The binder covered a surface of a DUF3630 family protein from an unclassified Okeania, formed mostly by β-strands and flanked by loops. Nonpolar and aromatic side chains lay there among several acidic ones. The target sequence, which may represent one domain of the protein, and the 88-residue helical minibinder were as follows.

Target: MTQQQIATSPGLLEQLQELLQHPDFGFDVEIEQLTGATIYTFDTERSNFDLILESQSAILMQYYFIPSPDGEIDYWDVEFKKAHQIESVQKFLDLIK

Starting design: QSKKEKIEELLEEVKGEDPAAFYAVRKITTKIIKKRGKTFNDIDEEEIEEIKKEVEEKLGDEMPEFSTEGVVDFKDLVKAIFEEMRLQ

All structures were computed, and every statement about binding is a prediction drawn from scoring a modeled interface, not a measurement. Each variant was built on and compared with the current lead, the best design up to that point. Substitutions always refer to the binder.

## Variant 1: K15H

K15H replaced a helix 1 lysine that rested against target T35 and formed a salt bridge with target E54. The variant was about level with the starting design by the score and was not kept. Histidine preserved the T35 contact and hydrogen-bonded to E54, which apparently made up for the salt bridge.

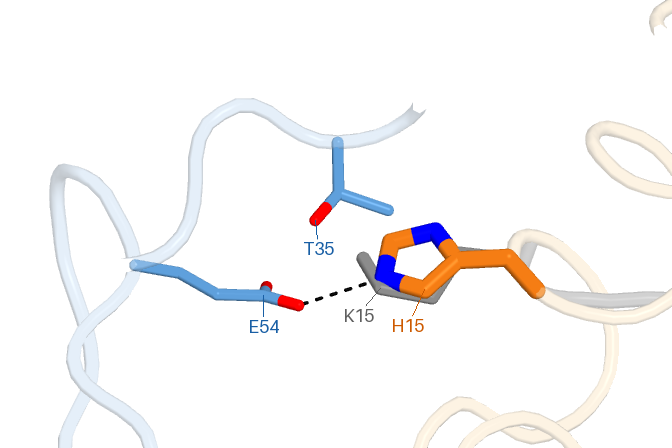
K15H beside target T35 and E54, with the old side chain in gray, the new one in orange and target residues in blue. These views use one predicted model apiece and draw its polar contacts as dashes; the discussion ignores those that don't recur across predictions.

## Variant 2: A20D

In helix 2, A20D altered an alanine that lay against target M61. Predicted binding was essentially unchanged, and the starting design remained the current lead. Aspartate only grazed target I59, M61 and A83, while helix 1 lost some packing on target L34 and T35 but gained a hydrogen bond to T35. The site may have been open enough to accommodate a charge without benefiting from it.

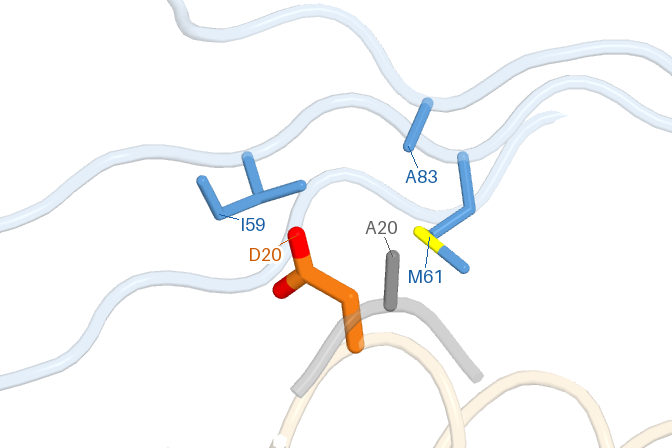
A20D with target I59, M61 and A83.

## Variant 3: Y23T

Y23T removed a helix 2 tyrosine that hydrogen-bonded to target T35 and E54 and packed against target I52. The substitution was predicted to weaken binding greatly and was discarded. No reliable binding arrangement emerged. Threonine also carries a hydroxyl, but was probably too short to reach the polar partners or cover I52 as the ring had.

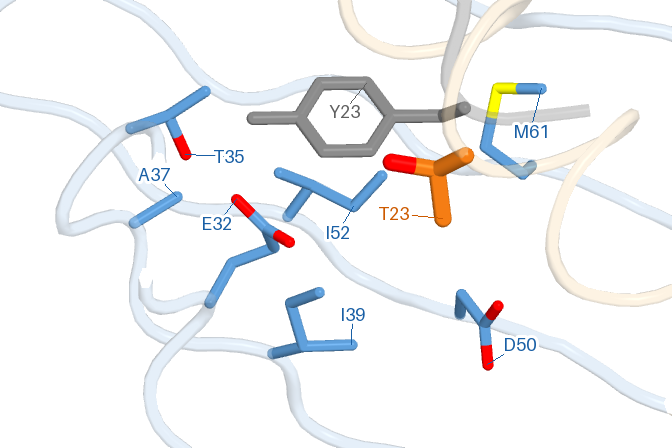
Y23T laid onto the earlier design's pose, among target residues including T35, I39, D50 and I52.

## Variant 4: F22N

The neighboring phenylalanine, changed by F22N, lay against the target loop residues L34 and T35. This variant was far inferior by the score and was dropped. The binder could not be placed with confidence, suggesting that a small polar amide was a poor substitute for a broad nonpolar ring against this loop.

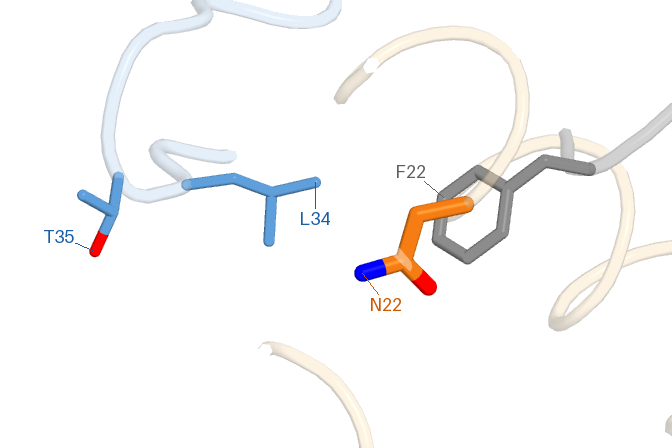
F22N beside target L34 and T35.

## Variant 5: K27E

K27E reversed the charge of a helix 2 lysine that formed a salt bridge with target D50, hydrogen-bonded to target N48 and packed against D50 and Y63. It was computed to be highly unfavorable and was rejected. The binder shifted, leaving glutamate against target I52 and costing helix 1 contacts with target L34 and T35. Loss of the positive charge paired with D50 was the likely cause, perhaps compounded by repulsion.

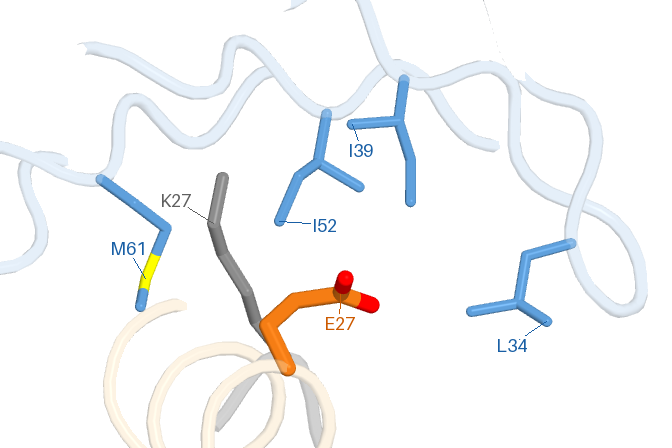
K27E with the old binder laid onto the new pose, showing target L34, I39, I52 and M61.

## Variant 6: A20V

A20V placed valine at the alanine that touched target M61. This substitution was predicted to strengthen binding, and the variant became the current lead. Valine retained M61 and also reached target A83. Its extra methyl groups probably covered nonpolar surface that alanine left exposed and that aspartate had only skimmed.

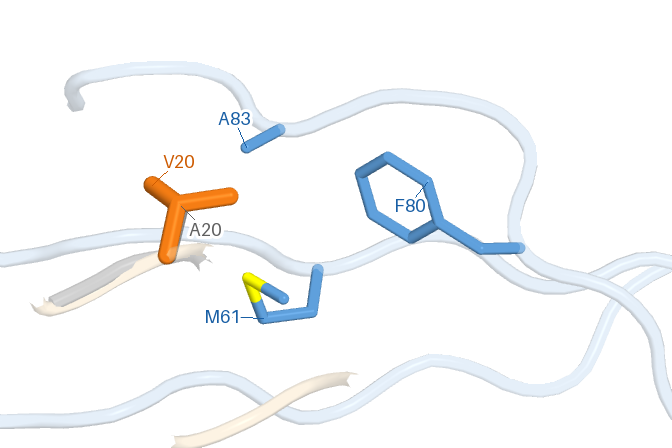
A20V with target M61, F80 and A83.

## Variant 7: L59A/E84Q

L59A/E84Q changed a helix 3 leucine that brushed target F80 and a helix 4 glutamate that brushed target L34. The pair was inferior to the current lead by the score and was not retained. A59 made no persistent target contact, whereas Q84 hydrogen-bonded to target E32. Elsewhere, binder I28 lost target Y63 and binder K35 lost its salt bridge to target D74, although other contacts formed. Shortening the leucine may have loosened the helical packing, but the substitutions' effects could not be separated.

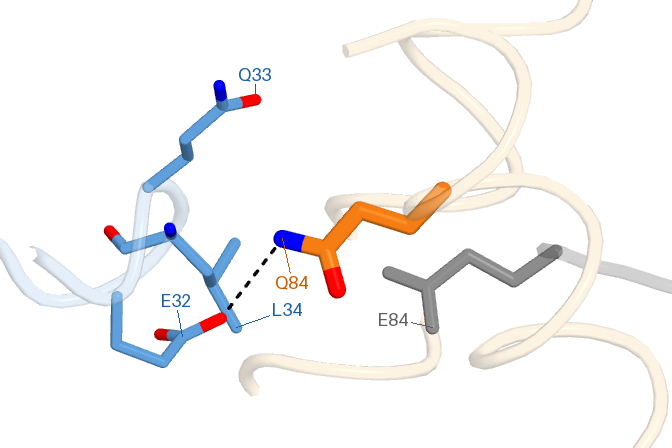
E84Q near target E32, Q33 and L34.

## Variant 8: K15H

K15H was tested on the lead carrying V20, where the lysine still touched target T35 and paired with target E54. The computed effect was neutral, so lysine stayed. Histidine again kept T35 and hydrogen-bonded to E54, and binder Y23 gained contact with target I39. A polar partner for E54 thus seemed to serve about as well as a charged one.

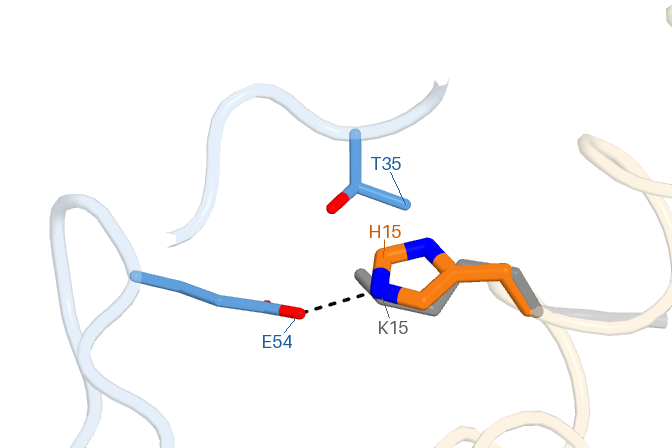
K15H beside target T35 and E54.

## Variant 9: L11A/A21F

L11A/A21F shortened a helix 1 leucine packed against target L34 and enlarged a helix 2 alanine with no consistent target contact. Together they were predicted to weaken binding and were set aside. A11 scarcely reached L34, and F21 found no steady partner on the target. Despite gains elsewhere, including a salt bridge from binder R26 to target E30, the thinner cover on L34 or crowding by the new ring could have accounted for the decline.

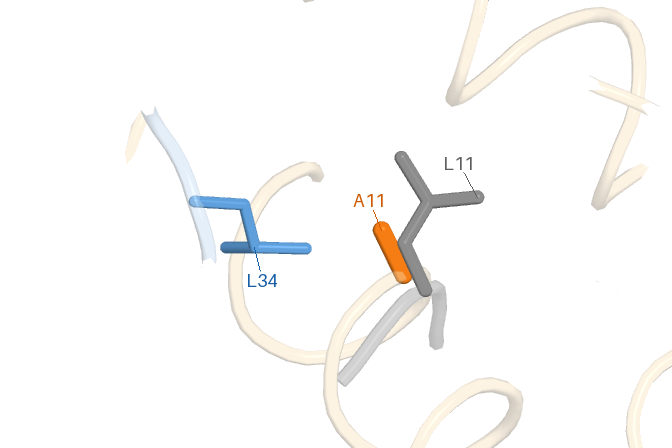
L11A beside target L34.

## Variant 10: E12P

E12P put proline in place of a helix 1 glutamate that lay against target L34. The change was computed to be unfavorable, leaving the current lead in place. Proline made no lasting target contact, and binder K15 lost its salt bridge to target E54, though some new packing appeared nearby. Because proline lacks a backbone amide hydrogen, it may have distorted the helix.

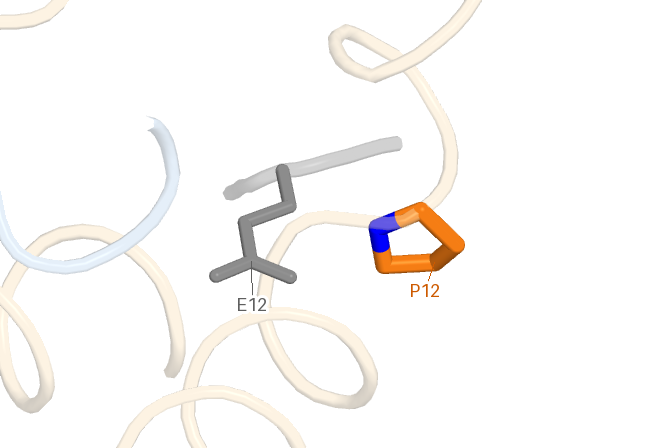
E12P with the old binder laid onto the new pose, where no target residue was close enough to be drawn.

## Variant 11: K58G

K58G removed a helix 3 side chain that packed against target I66 and E79 and formed a salt bridge with target D77. The residue also made a backbone-to-backbone hydrogen bond with target F80. The variant was superior by the score and became the current lead, carrying A20V/K58G.

Glycine kept only the backbone bond. Binder K31 gained a hydrogen bond to the backbone of target W76, and binder E54 no longer lay close to the like-charged target D77. A closer fit and reduced repulsion may have outweighed the lost side-chain contacts.

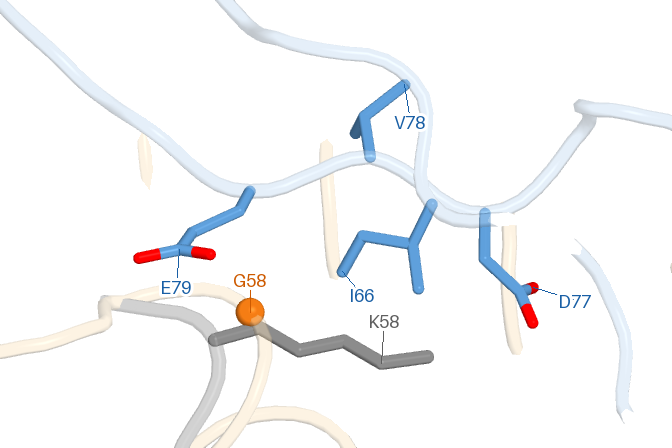
K58G with target I66, D77, V78 and E79.

## Variant 12: Y23R/A24F

Y23R/A24F replaced the tyrosine that engaged target T35, E54 and I52, along with an alanine lying against target F80. Binding was predicted to be much weaker, and neither substitution was kept. Modeling gave no dependable complex. As with Y23T, loss of the tyrosine ring and its precisely placed hydroxyl could have sufficed, but phenylalanine may also have overfilled the space beside F80.

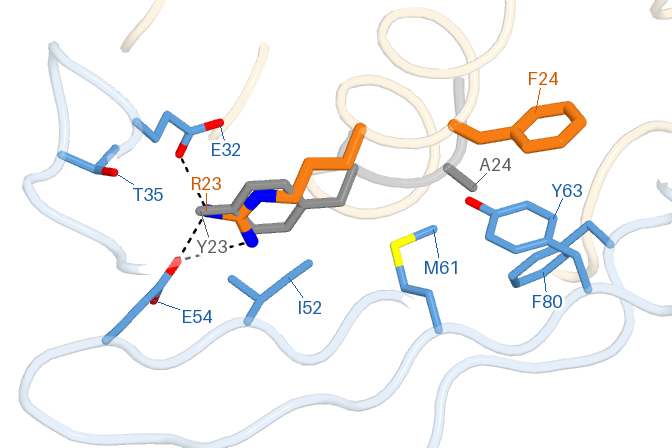
Y23R/A24F with target residues including T35, I52, E54, Y63 and F80.

## Variant 13: F22I

F22I exchanged the phenylalanine, which in the current lead packed against target L34, for a branched aliphatic residue. It was computed to be strongly unfavorable and was not adopted. Isoleucine held no steady target contact, binder E8 and E12 lost L34, and binder Y23 lost its hydrogen bond to target T35. Taken with F22N, this suggested that the ring's size and shape mattered beyond hydrophobicity alone.

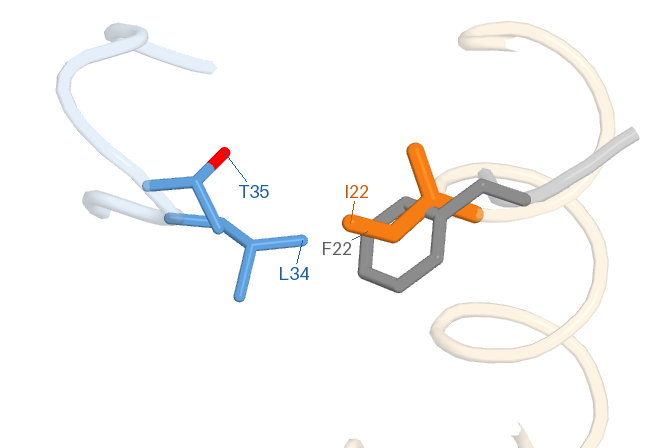
F22I beside target L34 and T35.

## Variant 14: E62H

E62H altered a loop glutamate that had no regular contact with the target. By the score, the variant was inferior to the current lead, and it was not kept. Histidine packed against target F80, and binder F22 regained target T35. These added contacts did not explain the decline.

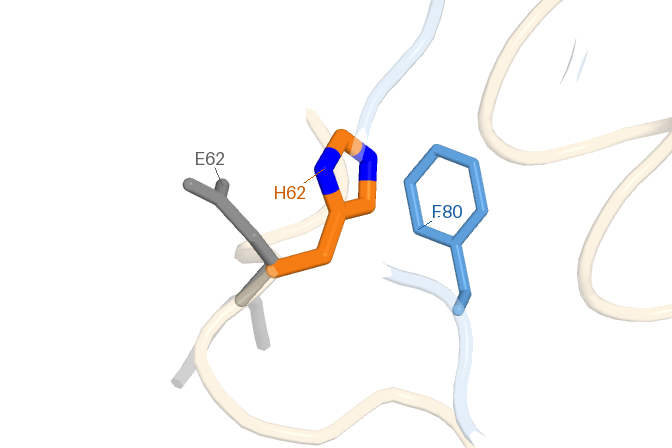
E62H beside target F80.

## Variant 15: F22N

F22N was tested on the A20V/K58G lead, again replacing the ring that lay against target L34. It was predicted to weaken binding severely and was discarded. As before, the binder's placement was uncertain, so the retained substitutions had apparently not eased the dependence on phenylalanine.

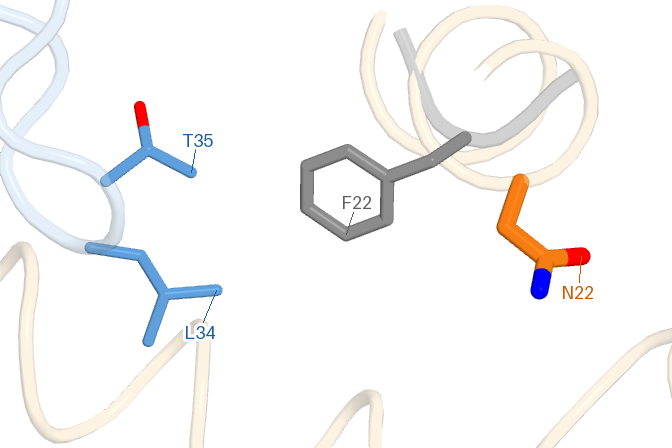
F22N laid onto the earlier design's pose, with target L34 and T35.

## Variant 16: K31N/E62H

K31N/E62H combined histidine at the noncontacting loop glutamate with a change to a helix 2 lysine. That lysine packed against target W76 and V78 and hydrogen-bonded to the W76 backbone. The combination was computed to be favorable and became the current lead.

N31 kept the hydrogen bond and packing with W76 but gave up V78, while H62 lay against target F80. Binder K34 gained packing on target W76, binder K35 on target D77, and binder F22 on target T35. The shorter asparagine may have let this part of helix 2 settle against the target loop. Since E62H alone had been unfavorable on the same lead, the gain appeared to require K31N, although whether histidine helped in its presence was unresolved.

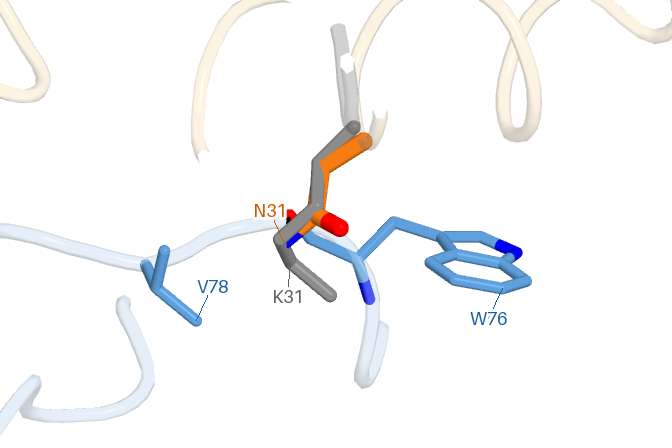
K31N beside target W76 and V78.

## Variant 17: K27N

K27N introduced a neutral amide at the lysine that engaged target N48, D50 and Y63. The variant scored as markedly inferior and was rejected. No convincing bound pose was obtained. With K27E, this implied that avoiding a negative charge was not enough, and that the site needed lysine's reach, its positive charge or both.

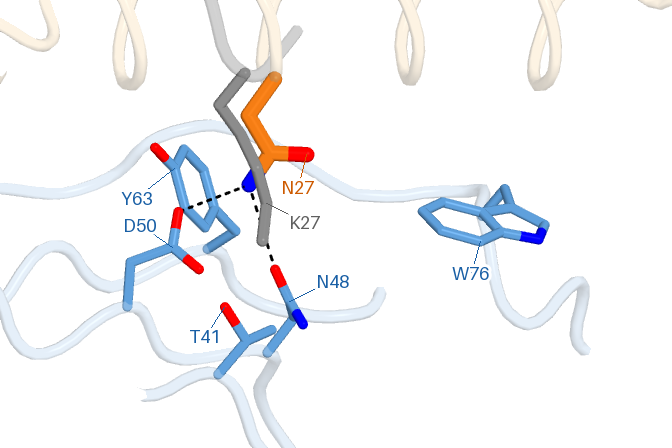
K27N with target T41, N48, D50, Y63 and W76.

## Variant 18: E12M/N31F

E12M/N31F changed the glutamate against target L34 and the asparagine that packed on target W76 and hydrogen-bonded to its backbone. A large loss of binding was predicted, and the current lead was retained. Methionine still touched L34. Phenylalanine contacted target W76, D77 and V78 but could not make the side-chain hydrogen bond, while binder K34 and K35 lost their packing on that loop. The ring may have held the helix away, though a contribution from E12M could not be excluded.

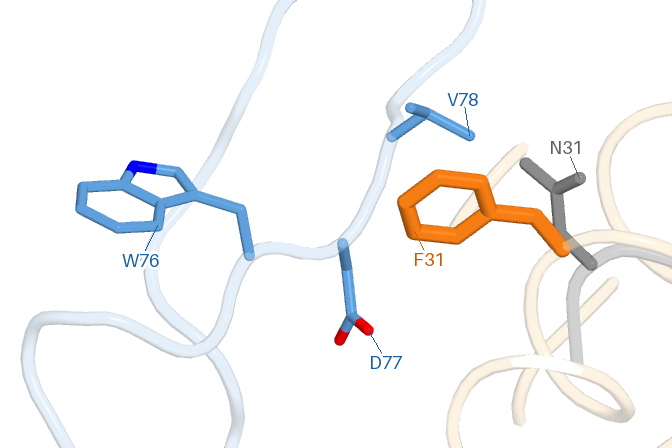
N31F with target W76, D77 and V78.

## Variant 19: R26F

R26F replaced a helix 2 arginine that packed against target E32 and formed a salt bridge with it. The substitution was computed to be very unfavorable and was not kept. Phenylalanine touched target E32 and L34, but the salt bridge was gone. Binder E8 and E12 lost L34, and binder K15 lost target T35. A nonpolar ring probably suited the acidic E32 poorly and may have displaced helix 1.

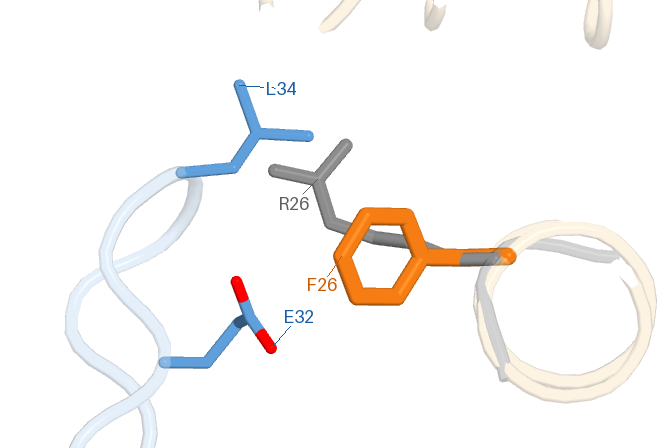
R26F with the old binder laid onto the new pose, beside target E32 and L34.

## Final design and target preferences

The best design was variant 16, carrying A20V/K31N/K58G/E62H. It was far superior to the starting design by the score, and its interface was predicted with confidence.

Final design: QSKKEKIEELLEEVKGEDPVAFYAVRKITTNIIKKRGKTFNDIDEEEIEEIKKEVEEGLGDHMPEFSTEGVVDFKDLVKAIFEEMRLQ

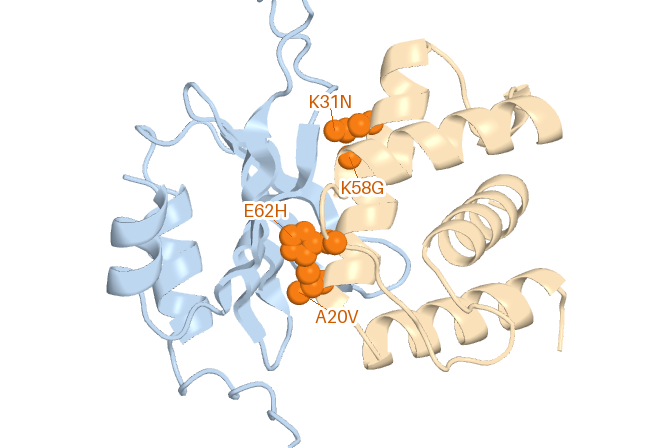
The whole final complex, with the target in pale blue, the binder in pale orange and side chains that differ from the start as orange spheres.

The predictions favored an interface carried by binder helix 2. It needed phenylalanine at 22 against target L34 and T35, and tyrosine at 23 to cover target I52 and hydrogen-bond to T35. Long, positively charged side chains suited the acidic strand residues, with binder R26 paired to target E32 and binder K27 to target D50. Every variant that replaced one of these binder residues was strongly disfavored.

Around this core, the predictions favored valine at 20 against target M61, F80 and A83, and glycine at 58, whose backbone bonded to target F80. Asparagine at 31 suited the backbone of target W76, at least alongside binder H62, with binder K34 and K35 resting on the same target loop. Binder E8, L11 and E12 covered target L34, and position 15 accepted lysine or histidine opposite target E54.

The changes to avoid, by these predictions, were loss of the aromatic rings at 22 and 23, loss of the basic side chains at 26 and 27, and proline at 12. Bulky rings at 24 or 31 and shortening of L11 or L59 were also suspect, although each was tested only together with another substitution.